A phenylalanine sits on a strand near the very start of the target's chain, and the starting minibinder lays a helix against its ring. The target is pyridoxamine 5'-phosphate oxidase from Rhodobacterales.

Target sequence: MAKFFKSITDPLRRVVERQRIFFVATAAVGARVNVSPRPTADTLRITGPNEAMYLDMTGSGAETAAHLRADGRMTMMFCSFDEQPMIVRFFGTGRSVLKGTEEFDTLLANYFDGKDLPGSRQIVVMAIEATQSSCGYGVPFFDYIGERPTLRDWSARKGDAGIADYLAEKNLVSQDGLPTGFESVVDALKG

Starting binder: GEETEKKYYGQLGEFFAETRIFAESSAVRKGKSKKAGKKFAKKFIKDFAKEVLKKMEKLLKKYNGNPTQEEYNLFELKAAEEFFELLIEALK

Folding the sequences together gives this model.
Amino acid sequence: MAKFFKSITDPLRRVVERQRIFFVATAAVGARVNVSPRPTADTLRITGPNEAMYLDMTGSGAETAAHLRADGRMTMMFCSFDEQPMIVRFFGTGRSVLKGTEEFDTLLANYFDGKDLPGSRQIVVMAIEATQSSCGYGVPFFDYIGERPTLRDWSARKGDAGIADYLAEKNLVSQDGLPTGFESVVDALKG
Amino acid sequence: GEETEKKYYGQLGEFFAETRIFAESSAVRKGKSKKAGKKFAKKFIKDFAKEVLKKMEKLLKKYNGNPTQEEYNLFELKAAEEFFELLIEALK
Repeated sequence: MAKFFKSITDPLRRVVERQRIFFVATAAVGARVNVSPRPTADTLRITGPNEAMYLDMTGSGAETAAHLRADGRMTMMFCSFDEQPMIVRFFGTGRSVLKGTEEFDTLLANYFDGKDLPGSRQIVVMAIEATQSSCGYGVPFFDYIGERPTLRDWSARKGDAGIADYLAEKNLVSQDGLPTGFESVVDALKG
Repeated sequence: GEETEKKYYGQLGEFFAETRIFAESSAVRKGKSKKAGKKFAKKFIKDFAKEVLKKMEKLLKKYNGNPTQEEYNLFELKAAEEFFELLIEALK
């Protein structure tokens, strides 16, 4: 049975904080629905009963940024793969806080101990209007092996200039032609 | 009121039925026979439900018999969290 709340309750927060991966869904008129997997470790922060954010690393897709710019609707979903089955969803709106802005630096200082990650491009901030839990009995058990180092290693080897070049080549426009706003991130990384 | 309390006790009964099924399947996964798992789950839920029903009475008193669905849902979610914690320990 699905149960709805107006905020992130403490039990939901504890389930969410145990997860190693979560999924972000966004949409915009005229574009395909996007679903992106995200690591929770070092990147996800629950910053209040109706607010969460994550530090976003550069990767192949930039659909989330484009959709948040054009529309704003956002869902985060968490599945428990451990002994306590549950599916948790956060519903609301998100916004891109781009690297190179004063707000990015403020959020990084306040919520990430001032510790950036190689290849980061934005902090996505979500205003949460409702949360949901459901039983999760269909979610399988997984054994956690560890975090893949590959994206961080790739980003570190690229360096700021390499990441700027990658963003300029691949991430200024979404797969469906919507602007991402990452031009300013390119500038910040080169500047 | 009395109608609201009946609704929530009905929901709590469904919660106990679901958690009993989960407790039985967990016990079997941890190595108990099907018969032993059923026996384990019956006793485990009996003990667990006794404690949850005490907390349910306190919830109803706190809200004069009329908690909102969200207030009841939070109560049940906390009970679920406790259920899994206790179950994991019991099957160590």

That ring is the target's Phe5. The binder's third helix runs from there past the target's Pro11 and Arg14 to a loop spanning Glu83 to Met86, while its first helix meets the same loop and the target's Tyr137 and Phe141. Every structure and binding verdict here comes from computation, not from experiment. Each variant is built on the best design so far, called the template, and compared with it.

What does L77M do to a leucine nestled among the target's Phe5, Pro11, Leu12 and Met86? The swap is predicted to be harmless but brings no gain, so the template stays. Methionine loses touch with Met86 and keeps the other neighbours, which suggests that a flexible hydrophobic chain can do much the same job.

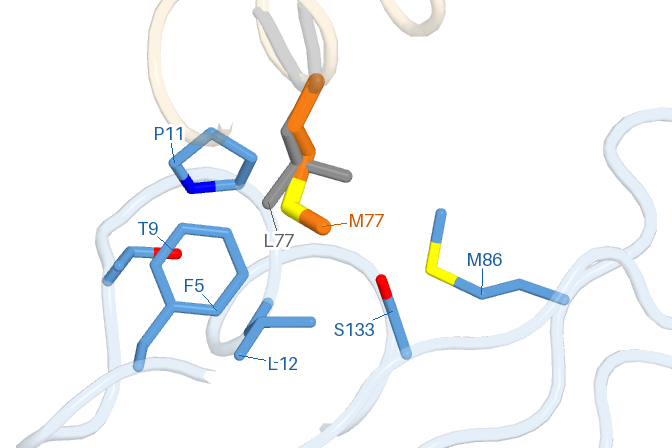
L77M beside the target's Phe5, Pro11, Leu12 and Met86, with the old side chain gray, the new one orange and target residues blue. These views use one predicted model apiece and draw its polar contacts as dashes; the text goes by what most predictions agree on, which may be fewer bonds.

How does K78Y fare, replacing a third-helix lysine that only grazes the target's Pro11? The predicted effect is positive, and this variant becomes the template. Tyrosine rests against Pro11, although the binder's Glu81 slips off that proline. Aromatic rings pair well with proline rings, a likely source of the gain.

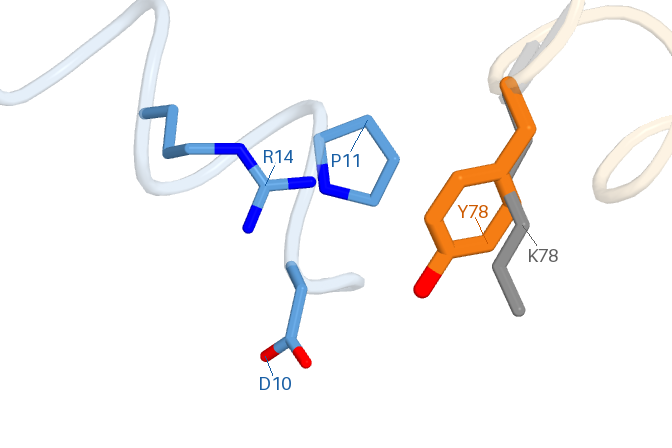
K78Y with the target's Asp10, Pro11 and Arg14.

The binder's Glu70 lies against the target's Phe5 and Lys6 and hydrogen-bonds to the Lys6 backbone, so what follows from E70F? It is predicted to weaken binding sharply and is dropped. The variant cannot be placed reliably on the target, leaving no contacts to read. One plausible cause is that a phenyl ring cannot supply glutamate's hydrogen bond.

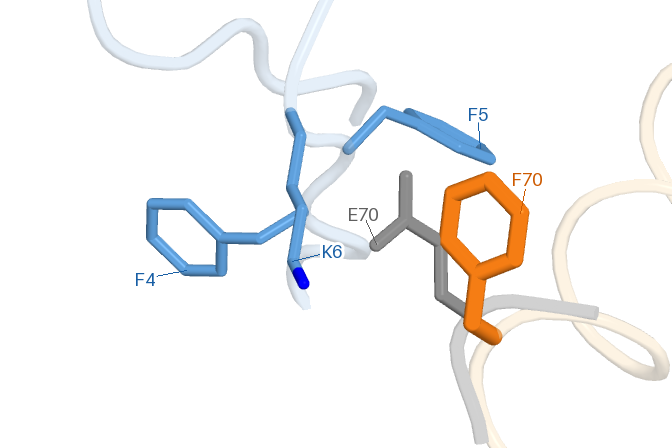
E70F with the target's Phe4, Phe5 and Lys6.

What about K32M and F84Y together? The binder's Lys32 sits in a loop without lasting target contact, while its Phe84 leans on the target's Gln84 and Pro85. The pair is expected to help, and both swaps enter the template. Met32 still finds no steady partner, whereas Tyr84 keeps the ring's contacts and adds a hydrogen bond to the Pro85 backbone. The binder's Lys30 also gains a salt bridge to the target's Glu83, and the binder's Ile88 reaches Gln84. The new hydroxyl is a tempting explanation, but neither swap is tested alone.

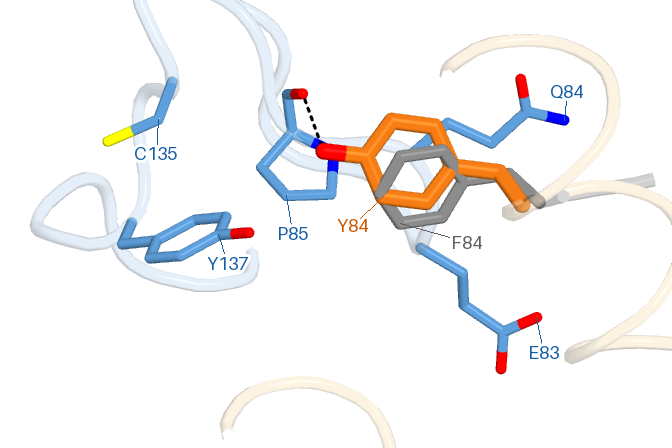
F84Y with the target's Glu83, Gln84, Pro85 and Tyr137.

What comes of L74W, at a leucine that touches the target's Thr9? The predicted effect is strongly negative, and leucine stays. Tryptophan keeps Thr9 and also reaches the target's Phe5, so the contacts do not explain the loss. Its bulk may simply be hard to accommodate.

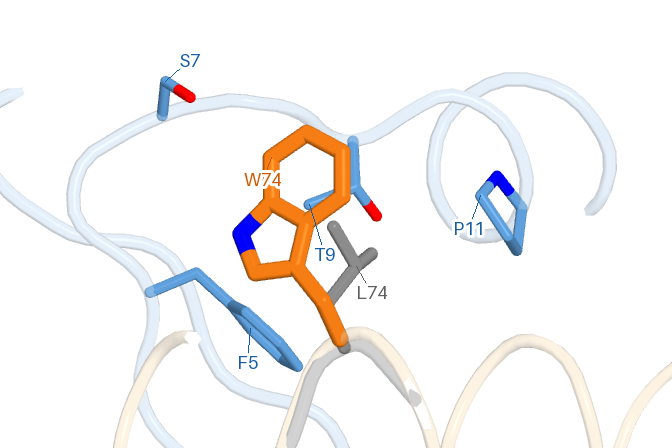
L74W with the target's Phe5, Ser7, Thr9 and Pro11.

How does E70S play out, given the glutamate's hold on the target's Phe5 and Lys6? It is expected to hurt badly, leaving the template unchanged. Serine only brushes the target's Phe4 and Phe5 and makes no bond to the Lys6 backbone. Farther off, the binder's Arg29 loses its salt bridge and its Tyr84 loses its hydrogen bond. With both serine and phenylalanine faring poorly, the position seems to need glutamate's combination of reach and polarity.

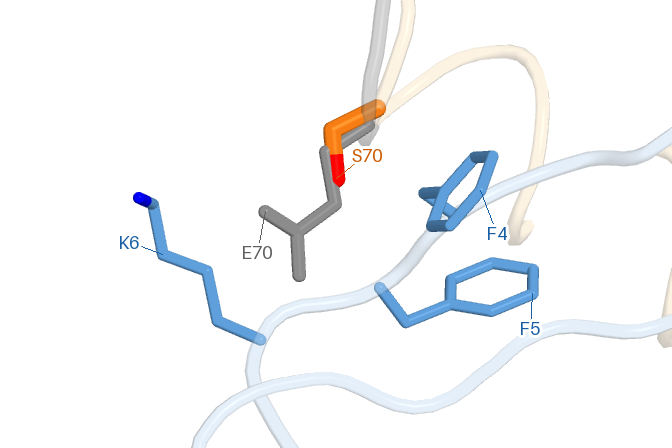
E70S with the target's Phe4, Phe5 and Lys6.

What happens when the first helix takes F22V and R29W? The binder's Phe22 touches the target's Pro85 and Tyr137, and its Arg29 pairs with the target's Glu83 while lying against Phe141. The variant is predicted to weaken binding and is set aside. Val22 keeps only Tyr137, and Trp29 only Phe141. The binder's Glu18 gains a hydrogen bond to Tyr137, but its Lys30 salt bridge, Tyr84 hydrogen bond and Ile88 contact with Gln84 disappear. Either swap could be loosening the grip on the target's loop.

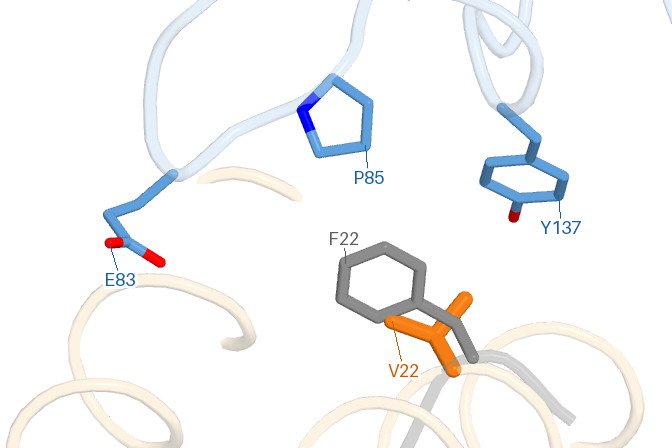
F22V with the target's Glu83, Pro85 and Tyr137.

And F22Q with E81Y? Here the ring against the target's Pro85 and Tyr137 changes along with a glutamate salt-bridged to the target's Arg14. The combination is predicted to be very harmful, and neither swap is kept. Gln22 holds only Tyr137, while Tyr81 spreads over the target's Pro11, Arg14, Val15 and Gln84. Again the binder gains a hydrogen bond at Glu18 and loses the one at Tyr84. Broader packing apparently cannot offset the lost charge pair and Pro85 contacts, though the blame cannot be divided.

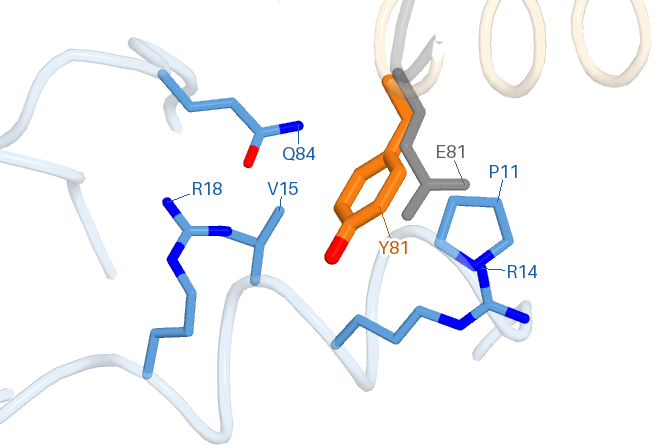
E81Y with the target's Pro11, Arg14, Val15 and Gln84.

Does A80L matter, at a third-helix alanine with no stable target contact? It is predicted to strengthen binding and joins the template. Leucine makes only glancing contact with the target's Met86, too little to explain the gain. It may fill spare room at the edge of the interface or steady the binder itself.

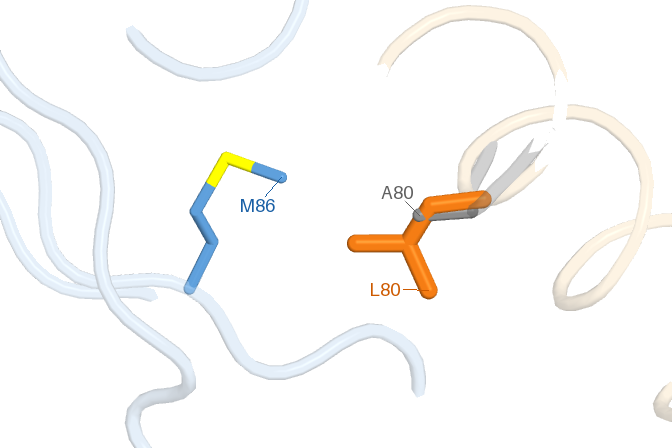
A80L with the target's Met86.

Where does Y84N lead, replacing the tyrosine that rests on the target's Gln84 and Pro85 and bonds to the Pro85 backbone? The predicted effect is negative, so tyrosine remains. Asparagine touches Gln84 alone. Although it can form hydrogen bonds, it is probably too short to reach Pro85.

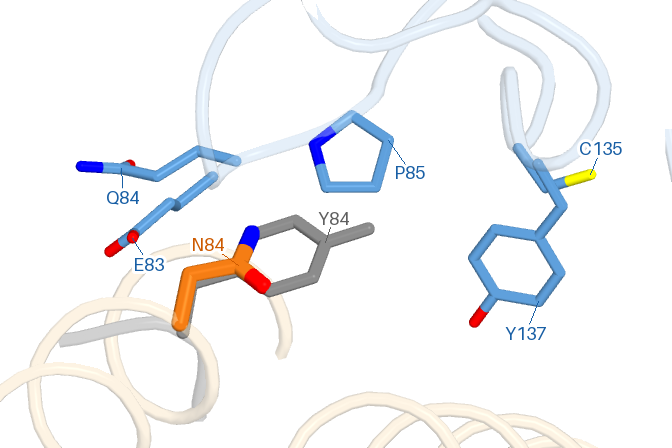
Y84N with the target's Glu83, Gln84, Pro85 and Tyr137.

What does Y84A do at the same tyrosine, beside the target's Gln84 and Pro85? This swap is also expected to hurt and is not kept. Alanine retains only Gln84. The binder's Glu18 and Phe22 pick up contacts while its Lys30, Glu70 and Ile88 lose some, hinting at a shifted pose. As with asparagine, losing Pro85 is a likely cost.

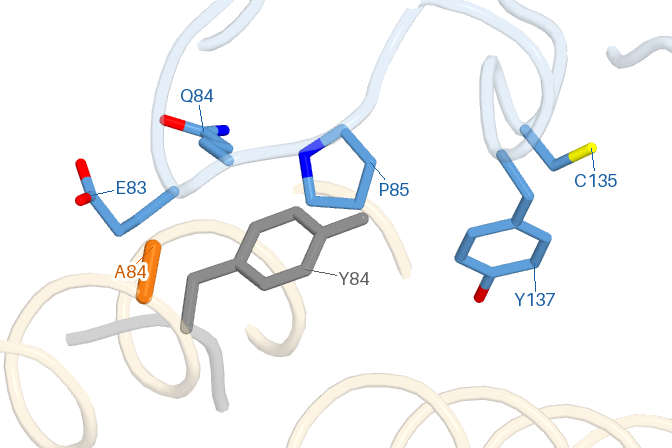
Y84A with the target's Glu83, Gln84, Pro85 and Tyr137.

How do R29W and Y84W fare together? The arginine engages the target's Glu83 and Phe141, and the tyrosine its Gln84 and Pro85. Binding is predicted to weaken greatly, and the template stands. Both tryptophans keep the local packing, but the salt bridge and backbone hydrogen bond vanish, and the binder's Phe22 comes off Pro85. Large rings seem a poor trade for these polar links, although neither swap is isolated.

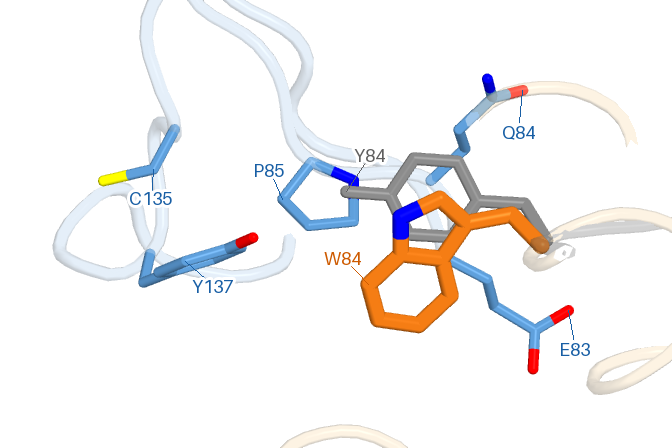
Y84W with the target's Glu83, Gln84, Pro85 and Tyr137.

What changes with Y78L, where tyrosine covers the target's Pro11? The predicted effect is neutral, and the template keeps tyrosine. Leucine also covers Pro11, and the binder's Leu74 regains contact with it. This suggests that position 78 needs hydrophobic surface against the proline, and that it need not be aromatic.

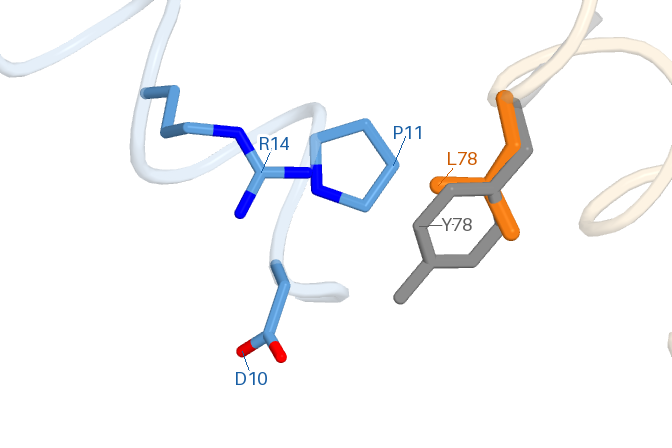
Y78L with the target's Asp10, Pro11 and Arg14.

What does L77F bring to the leucine's niche among the target's Phe5, Pro11, Leu12 and Met86? It is predicted to be harmful, so leucine stays. Phenylalanine keeps all those neighbours and adds the target's Ser133, so lost contacts are not the reason. Since methionine is tolerated, the niche may suit a pliable aliphatic chain better than a rigid ring.

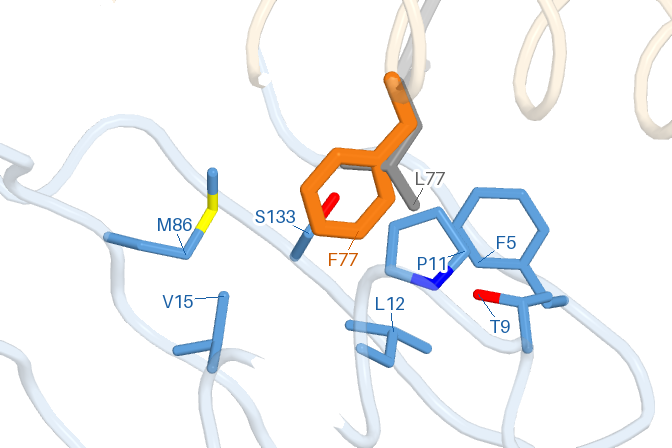
L77F with the target's Phe5, Pro11, Leu12, Met86 and Ser133.

Does V28I matter, at a first-helix valine with no stable target contact? It is expected neither to help nor to hurt, and valine is retained. Isoleucine finds no lasting partner either, as seems reasonable for a conservative swap outside the interface.

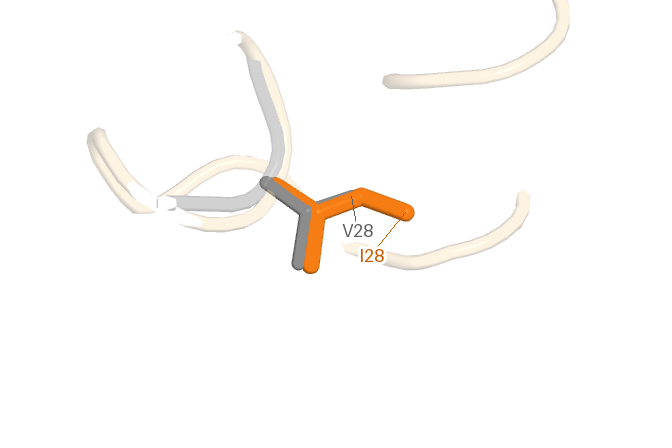
V28I, with no target residue close enough to be drawn.

What is the effect of E81K, at a glutamate that in this template touches the target's Pro11 and pairs with its Arg14? The swap is predicted to weaken binding severely and is discarded. Lysine makes no steady contact, though the binder's Leu74 picks up Pro11. Reversing the charge probably turns attraction to Arg14 into repulsion, and the poor showing of the variant carrying E81Y also fits a need for the salt bridge.

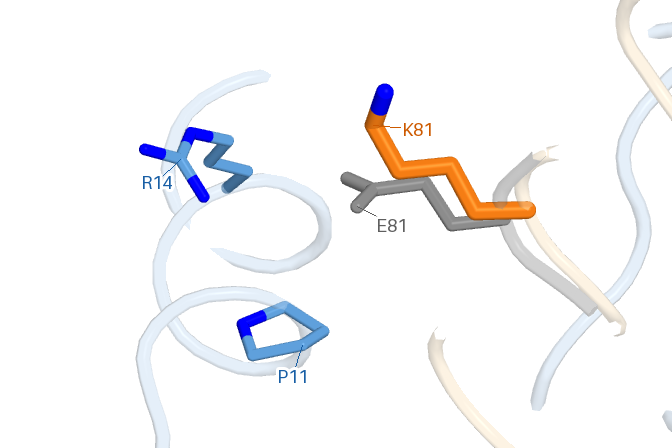
E81K with the target's Pro11 and Arg14.

The best design overall carries K32M, K78Y, A80L and F84Y. It is predicted to bind far better than the starting design, and its interface is modelled with confidence.

Final binder: GEETEKKYYGQLGEFFAETRIFAESSAVRKGMSKKAGKKFAKKFIKDFAKEVLKKMEKLLKKYNGNPTQEEYNLFELYALEEFYELLIEALK

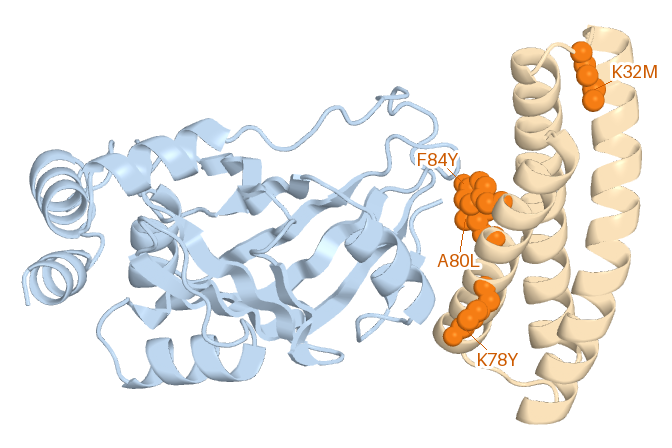
The final complex, with the target pale blue, the binder pale orange and the side chains that differ from the start as orange spheres.

The predictions favor a binder whose third helix presents a hydrophobic middle between acidic anchors. Glutamate at binder position 70 reaches the backbone of the target's Lys6, and glutamate at 81 pairs with the target's Arg14. Between them, leucine suits 74, leucine or methionine fits 77, and tyrosine or leucine at 78 covers the target's Pro11. Leucine is preferred to alanine at 80, for reasons the contacts leave open.

At the target's loop, the favored residue for binder position 84 is tyrosine, which offers Pro85 both a ring and a hydrogen bond. Phenylalanine at 22 and arginine at 29 also look worth keeping, though that evidence comes only from paired swaps. The predictions argue against replacing the anchoring glutamates, shrinking position 84, or putting tryptophan at 74 or phenylalanine at 77, where a side chain can touch more of the target and still be expected to hurt.